The target was acylphosphatase from Lactobacillus: METWKLVVSGLVQGVGFRWSVLNYAQSLGINGTVKNNADSTVTIILQADKQTVNSFIQNLPKHISPFAKIENIQAEELPGVEKMHDFHVLY

The starting nanobody, numbered sequentially along the chain, was: QLQLVESGGGLVQAGGSMRLSCAASGTISRYIMGWHRQAPGKQRELVAKIVGGLPLYDDSVKGRFTISRDNTKNTVYLQMNSLKVEDTAVYYCAAQGFNDDEPAYWGQGTQVTVSS

Predicted starting complex, target first:
């Protein structure tokens, strides 16, 4: 099971984006976290294979608050991350 | 308005290699960049794309083709190895916004012909 770090930029803080991500990830049974960053981006950690992560990214705009807008998503694999057991918001 | 210009196409023997380039007129970092192809008499089909830095390939090219991007040069590449006659097509560079269902910008295409 791979672990992927996604950094999302755009209008993604203060618009219900993290809660949309939580609900969407839980609906897919994907474990991980979501966190607002100090630079106004949002970090999403997903534990899933490449195809699942790609599908998540492609469908995310359809599952987020209408007040949010994605401008860019940067993805990188994180090695050596221990298995997570749920999805939750980090503060 | 993003303009895309493909280059690198031509004639190649089966089993050979070829590298396509796609030069963009502006910043590509905010786009899903991809390569599509259209063979004679067929519909245009996705070959490869980079979604948030994550490459994805059609099964017909997996293991033979490699997509890459250089955001500092606003350029996308398709390295094509172990070419087959079936790879003969016009290859198009495409850019798609993260909120779009389909590419918004297309290049004019570059012909790749693989001879036996």
């Amino acid at each position: 099971m791979e672990t992927w770090k996604l950094v999302v930029s755009g209008l993604v803080q203060g618009v219900g984006f993290r809660w949309s991500v939580l609900n969407y990830a839980q609906s897919l049974g994907i474990n991980g976290t979501v966190k607002n960053n100090a630079d106004s981006t949002v970090t999403i950690i997903l534990q899933a294979d490449k195809q699942t992560v790609n599908s998540f990214i492609q469908n995310l705009p359809k599952h987020i608050s209408p007040f949010a807008k994605i401008e860019n998503i940067q993805a990188e694999e994180l090695p050596g991350v221990e298995k997570m057991h749920d999805f939750h918001v980090l503060y | 308005q993003l303009q895309l210009v493909e280059s690198g196409g031509g004639l190649v023997q089966a089993g050979g290699s070829m590298r396509l380039s796609c030069a963009a007129s502006g910043t590509i970092s905010r786009y899903i960049m991809g390569w599509h192809r259209q063979a004679p008499g067929k519909q245009r089909e996705l070959v490869a794309k980079i979604v948030g830095g994550l490459p994805l390939y059609d099964d017909s090219v997996k293991g033979r083709f490699t997509i890459s991007r250089d955001n500092t040069k606003n350029t996308v590449y398709l390295q094509m190895n172990s070419l087959k006659v079936e790879d003969t097509a016009v290859y198009y560079c495409a850019a798609q916004g993260f909120n779009d269902d389909e590419p918004a910008y297309w290049g004019q295409g570059t012909q790749v012909t693989v001879s036996s």

Every structure and binding outcome here was computed rather than measured.

## Variant 1: L54I+N99Y

L54I+N99Y was evaluated for its effect on binding, and the prediction was unfavorable. In the starting design, the first baseline, CDR2 Leu54 lay against target Trp4, Val53 and Asn54, while CDR3 Asn99 hydrogen-bonded to the backbone of target Ile70. The variant could not be placed reliably on the target. Isoleucine branches closer to the backbone and tyrosine lacks asparagine's short amide, so either could have spoiled the fit.

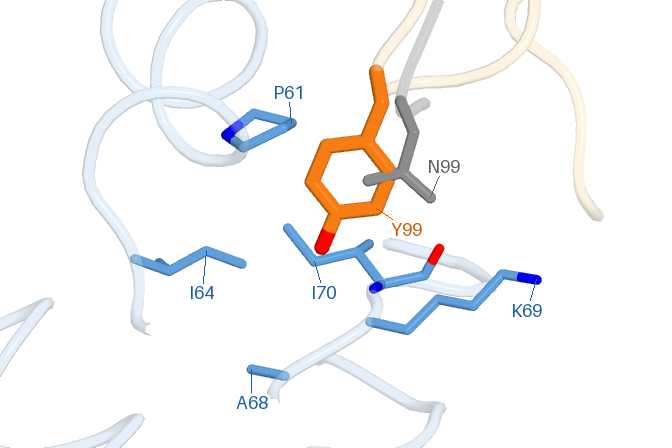
N99Y laid onto the baseline pose near target Pro61, Lys69 and Ile70, with the old side chain gray, the new one orange and target residues blue. These views use one predicted model apiece and draw its polar contacts as dashes; only those that persist from model to model count as bonds in the text.

## Variant 2: S29R+F98L

For S29R+F98L, predicted binding was weaker than the baseline's. Ser29 in CDR1 had only grazed target Asn72, whereas Phe98 in CDR3 had nestled against target Ile57, Ile70, Asn72 and Ile73. No dependable pose emerged. Losing the broad aromatic ring seemed the likelier cause, although the arginine's effect was not separated out.

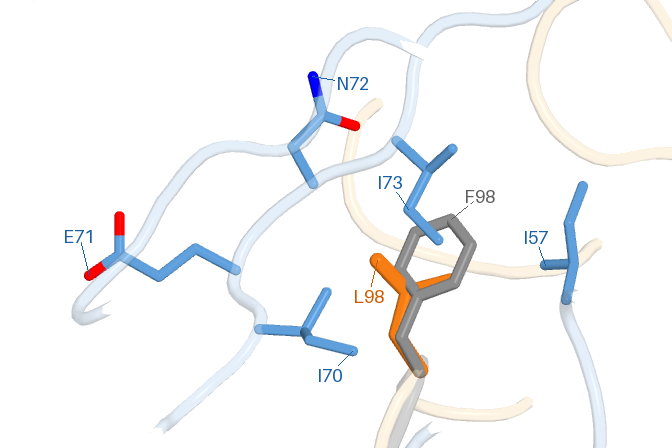
F98L beside target Ile57, Ile70, Asn72 and Ile73.

## Variant 3: F98Y

Modelled binding under F98Y was impaired. Adding just a hydroxyl to the binder's Phe98 left the pose uncertain. The site formed by target Ile57, Ile70 and Ile73 is largely hydrophobic, and may have offered neither room nor a hydrogen-bond partner for a polar tip.

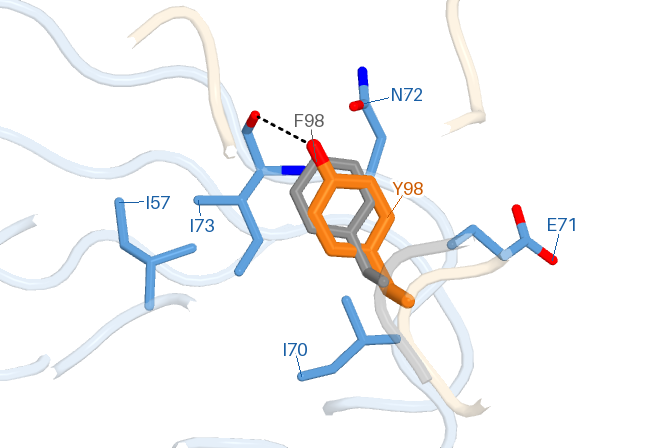
F98Y with target Ile57, Ile70 and Ile73.

## Variant 4: V51H

Taken alone, V51H was expected to bind less tightly than the baseline. Val51 in CDR2 had rested on Ile57 and Gln58 of the target helix, and with histidine there was no convincing placement. The larger, more polar ring probably suited that surface less well than compact valine.

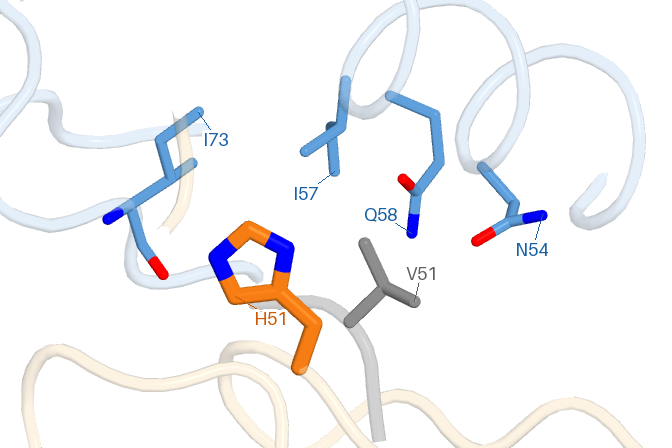
V51H overlaid on the baseline pose near target Asn54, Ile57 and Gln58.

## Variant 5: V51N

With V51N, the binder was predicted to grip the target less well. Again no trustworthy pose replaced valine's contacts with target Ile57 and Gln58. Asparagine is much nearer valine's size than histidine is, so the two results together suggested that nonpolar character mattered here.

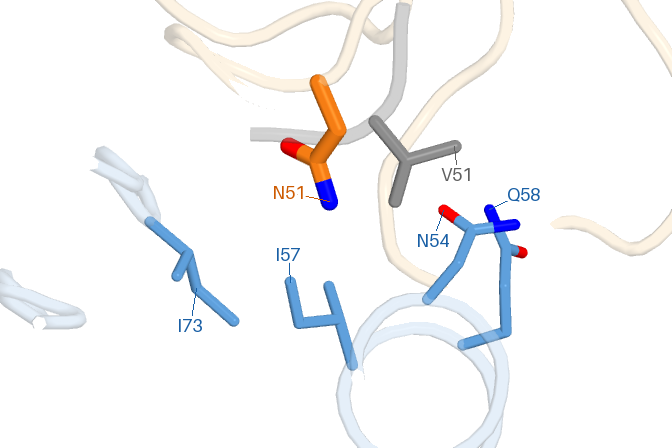
V51N next to target Asn54, Ile57 and Gln58.

## Variant 6: R30Y

R30Y was assessed next, and the computed effect on binding was neutral. Arg30 in CDR1 had brushed target Glu71 and Asn72, and tyrosine settled more fully against Asn72. That packing may simply have offset the loss of a positive charge near the glutamate. The starting design remained the baseline.

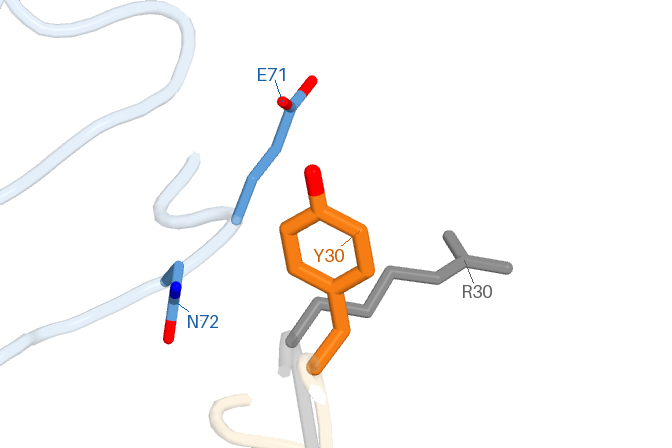
R30Y alongside target Glu71 and Asn72.

## Variant 7: G53E+D101P

For G53E+D101P, predicted binding was greatly improved, and this became the baseline. Gly53 in CDR2 had made no lasting contact, but Glu53 lay against target Glu76 and formed a backbone-to-backbone hydrogen bond with target Ala75. In CDR3, Asp101 had skimmed target Lys62, while Pro101 had no regular partner. Binder Pro55 also gained contact with target Lys50, and binder Val51 lost target Ile57.

Replacing glycine and introducing proline both restrict backbone motion, so the loops may have been better preorganized. Neither mutation could be credited alone.

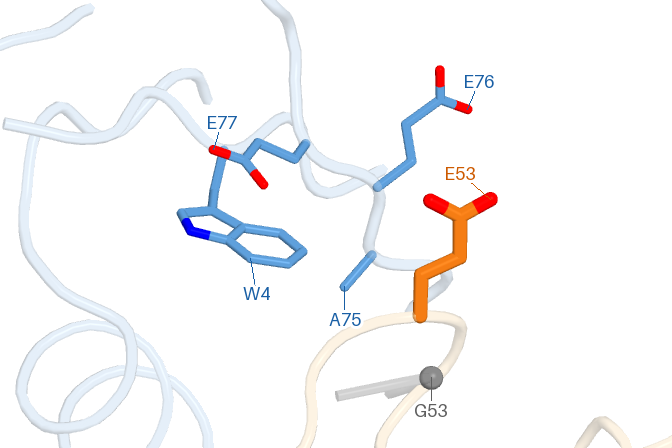
G53E near target Trp4, Ala75 and Glu76.

## Variant 8: S29Y+K49S

Modelled binding under S29Y+K49S was improved, and both mutations joined the baseline. Binder Ser29 had by now made a backbone hydrogen bond to target Gln74, whereas Tyr29 only grazed target Asn72 and Gln74. In CDR2, the hydrogen bond from Lys49 to target Gln58 gave way to one from Ser49 to target Asn54.

Binder Ile32 now met target Ile57 and Gln58, and binder Val51 met target Asn54, although binder Glu53 lost its new contacts. Removing the long lysine may have let the helix settle closer, but serine was not tested separately.

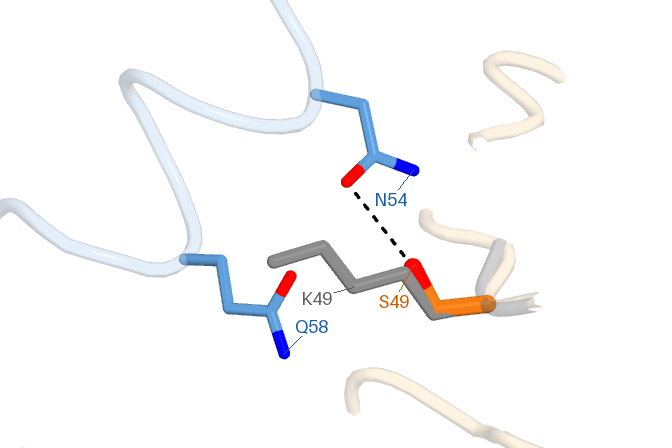
K49S by target Asn54 and Gln58, with the previous binder laid onto the new pose.

## Variant 9: F98Q+D100M

As a pair, F98Q+D100M was expected to bind far less tightly than the baseline. The complex became uncertain. Binder Asp100 had only skirted target Gln58 and Pro61, so suspicion fell mainly on exchanging Phe98 for a flexible, polar side chain among the target's isoleucines. That reading agreed with the earlier substitutions of this ring.

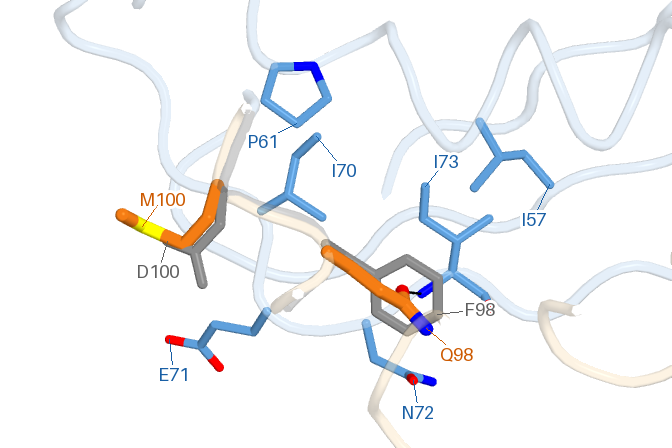
F98Q+D100M with target Ile57, Pro61, Ile70 and Ile73.

## Variant 10: Y57F+D100Y

With Y57F+D100Y, the binder's predicted grip was worse. Both positions stayed peripheral, 57 in CDR2 near target Gln51 and 100 in CDR3 near target Gln58 and Pro61. However, binder Ile32 came away from target Ile57, and binder Val51 from target Asn54. Either mutation may have shifted how the binder sat on the helix.

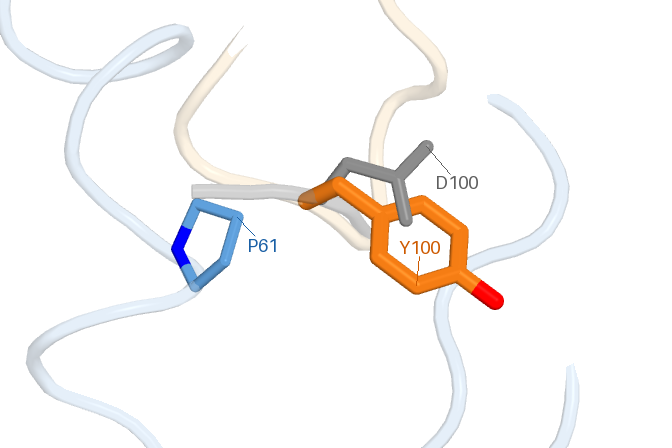
D100Y beside target Pro61.

## Variant 11: L56F

L56F was evaluated for binding, and the prediction was favorable, so it was carried forward. Leu56 in CDR2 had covered target Gln51 and Asn54, and phenylalanine kept both while reaching target Ser55. Polar residues still offer carbon atoms and flat amide faces for packing, and the broader ring probably used more of that surface.

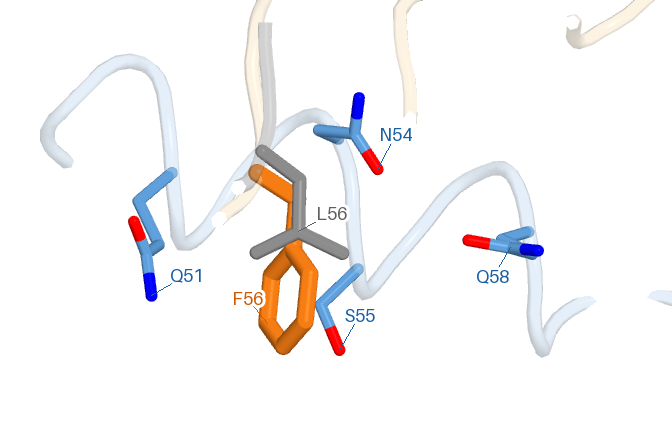
L56F against target Gln51, Asn54 and Ser55.

## Variant 12: L54T+D100I

For L54T+D100I, computed binding was much weaker than the new baseline's. Binder Leu54 had sat among target Trp4, Lys50, Val53 and Asn54, with a backbone hydrogen bond to the last. Threonine kept only Trp4, and instead touched target Ala75 and hydrogen-bonded to its backbone. Binder Ile100 merely brushed target Pro61.

Binder Tyr29 and Arg30 gained packing around target Glu71, but binder Ile32 lost its helix contacts and Ser49 its bond to target Asn54. This looked like a poor trade of helix contacts for strand contacts, perhaps because threonine was too short and polar to replace leucine.

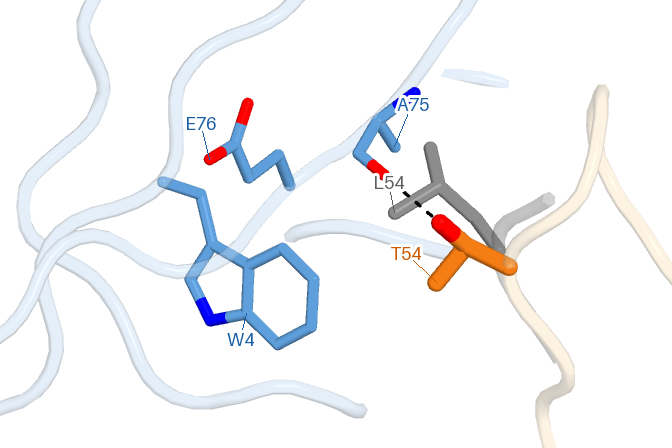
L54T near target Trp4, Ala75 and Glu76, with the previous binder laid onto the new pose.

## Variant 13: Y57H

Predicted binding under Y57H was severely impaired. Histidine retained the backbone hydrogen bond that binder Tyr57 had made to target Gln51, and the only loss was between binder Phe56 and target Ser55. Tyrosine may have helped support CDR2, but the contacts did not explain so large a drop.

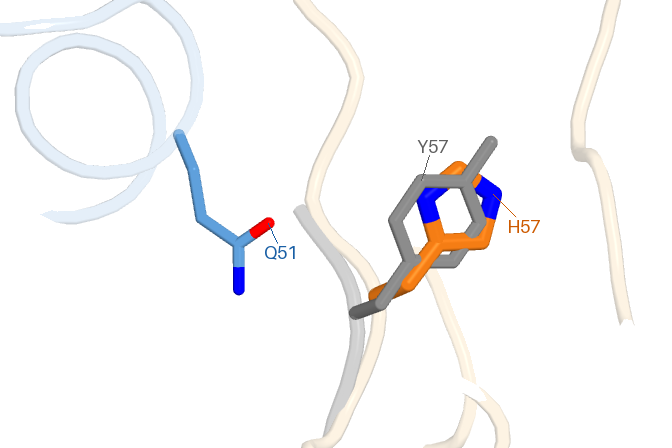
Y57H next to target Gln51.

## Variant 14: I32A+S49E

The I32A+S49E variant was expected to bind much less tightly than the baseline. Ile32 in CDR1 had leaned on target Ile57 and Gln58, and binder Ser49 had hydrogen-bonded to target Asn54 and Gln58. No reliable pose remained. Alanine could have left a cavity, and glutamate could have forced bulk and charge into a space suited to serine.

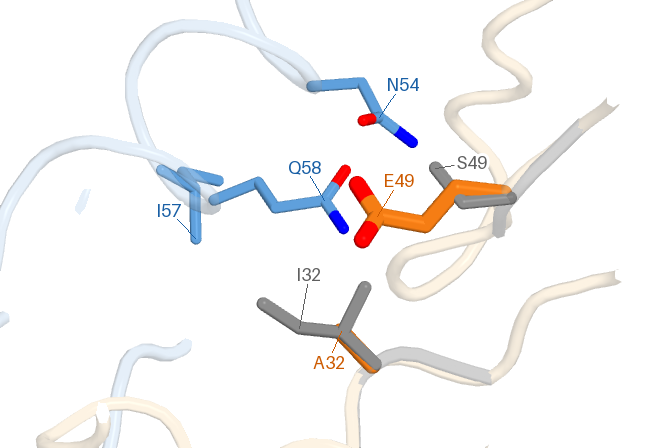
I32A+S49E superimposed on the baseline pose near target Asn54, Ile57 and Gln58.

## Variant 15: Q96E

With Q96E, the modelled grip on the target was far worse. Gln96 in CDR3 had hydrogen-bonded to both the backbone and side chain of target Gln58, while glutamate made no persistent contact. The two are similar in shape, but a carboxylate cannot donate a hydrogen bond to a backbone carbonyl, which probably explained the loss.

Binder Ile32 also left the helix and Ser49 lost its bond to target Asn54. New contacts from binder Glu53 and Leu54 to target Ala75 did not compensate.

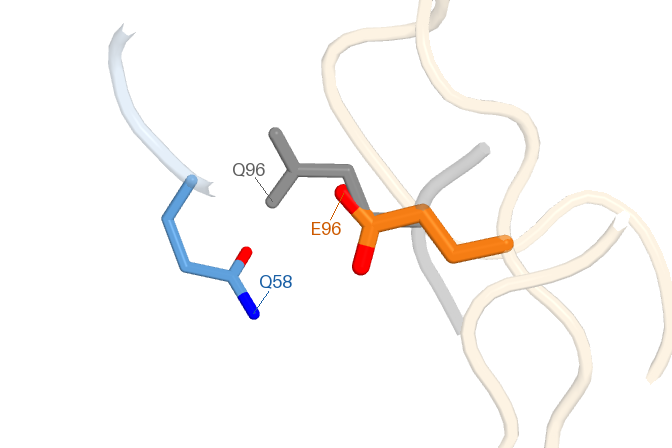
Q96E beside target Gln58.

## Variant 16: G97S

G97S was assessed for binding, and the computed verdict was unfavorable. Neither residue at this CDR3 position touched the target consistently. Even so, binder Gln96 lost its bond to the side chain of target Gln58, and binder Ile32 and Val51 lost target Ile57 and Asn54, respectively. Glycine may have allowed a loop shape that serine disturbed.

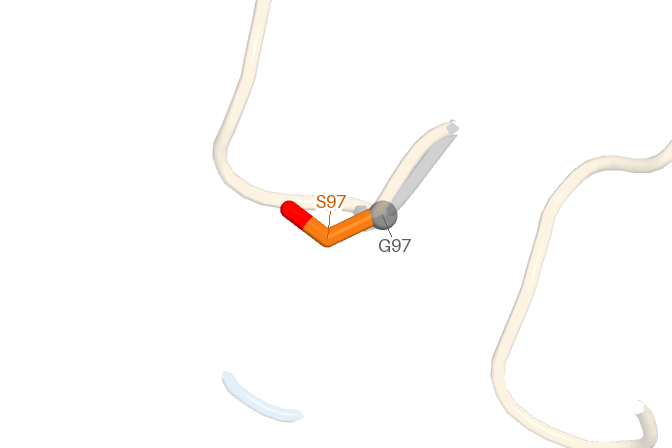
G97S, with no target residue close enough to be drawn.

## Variant 17: F56Y+D100M

For F56Y+D100M, predicted binding fell far below the baseline. Binder Tyr56 kept target Gln51 and Asn54 but lost Ser55, while binder Met100 stayed as marginal as aspartate. Binder Ile32 and Val51 each gave up some helix packing, and the salt bridge from binder Glu102 to target Lys62 disappeared. The added hydroxyl, a rearranged CDR3 or both could have been responsible.

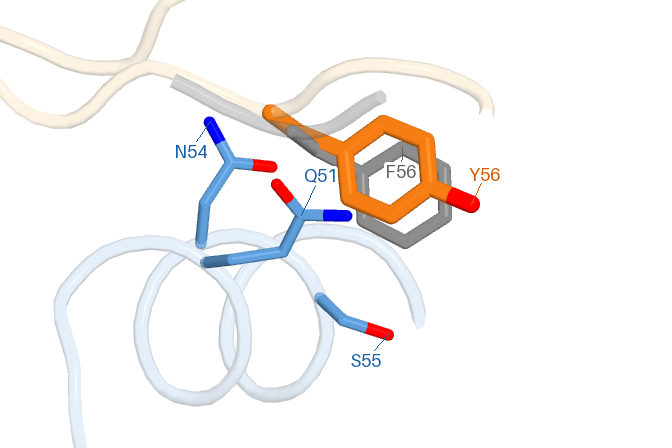
F56Y with target Gln51, Asn54 and Ser55.

## Variant 18: D100W+P101M

Computed binding under D100W+P101M was sharply impaired. In this baseline, binder Pro101 rested on target Lys62, and Asp100 still only grazed target Gln58 and Pro61. The variant had no well-defined placement. Adding a bulky indole while removing proline's constraint may have reshaped CDR3.

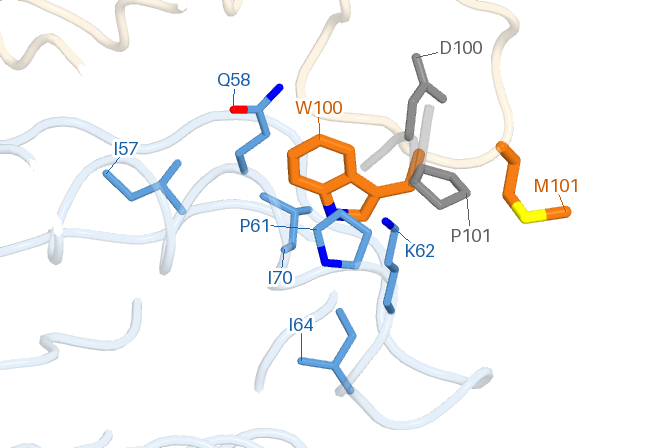
D100W+P101M laid onto the baseline pose near target Gln58, Pro61 and Lys62.

## Variant 19: L54M+F98H

Taken together, L54M+F98H was expected to bind far less tightly than the baseline. It altered two hydrophobic anchors of the binder, Leu54 by target Trp4 and Val53, and Phe98 among target Ile57, Ile70 and Ile73, and no credible pose resulted. Methionine is more flexible than leucine and histidine more polar than phenylalanine, so either could have loosened the packing.

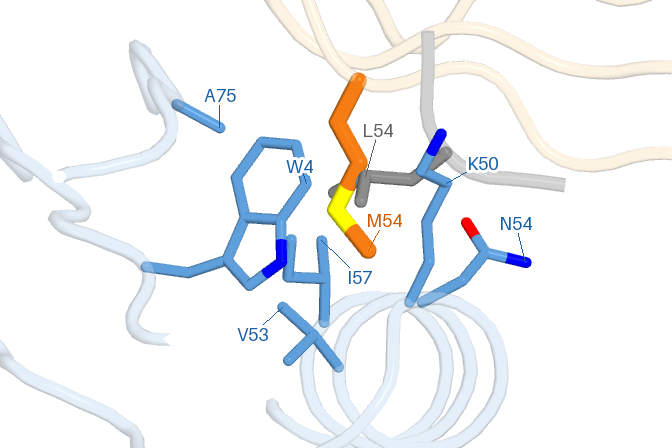
L54M among target Trp4, Lys50, Val53 and Asn54.

## What the predictions favored

The best design was variant 11, carrying S29Y+K49S+G53E+L56F+D101P. It had a confidently modelled interface and was predicted to bind far better than the start.

Its sequence was: QLQLVESGGGLVQAGGSMRLSCAASGTIYRYIMGWHRQAPGKQRELVASIVGELPFYDDSVKGRFTISRDNTKNTVYLQMNSLKVEDTAVYYCAAQGFNDPEPAYWGQGTQVTVSS

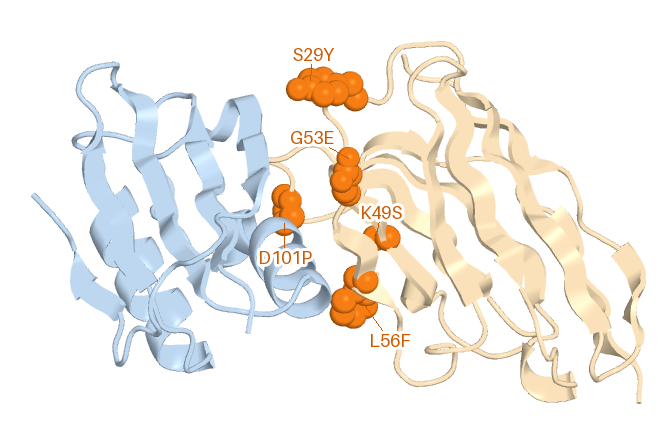
The whole final complex, with the target pale blue, the binder pale orange and side chains that differ from the start as orange spheres.

The predictions favored a binder seated along the target helix from Lys50 to Lys62, with two hydrophobic anchors. One was binder Phe98, between target Ile57 and the Ile70 to Ile73 strand, where even tyrosine did worse. The other was binder Leu54 against target Trp4 and Val53, although its replacements were only tested in pairs. Nonpolar Ile32 and Val51 of the binder covered target Ile57, while binder Pro55 and the ring of Phe56 covered the start of the helix.

The favored polar contacts came from a small serine at binder position 49, bonding to target Asn54 and Gln58, and from neutral amides at 96 and 99, bonding to target Gln58 and the Ile70 backbone. Binder Pro101 and Glu102 met target Lys62 through packing and a salt bridge. Binder Tyr57 and Gly97 were worth keeping too, possibly for loop shape.

The predictions argued against polar residues at binder positions 51 and 98, a negative charge at 96, and gaining strand contacts at the helix's expense. Every variant that replaced binder Asp100 with a hydrophobic or aromatic residue also did worse, always alongside another mutation, so aspartate remained the safer choice there.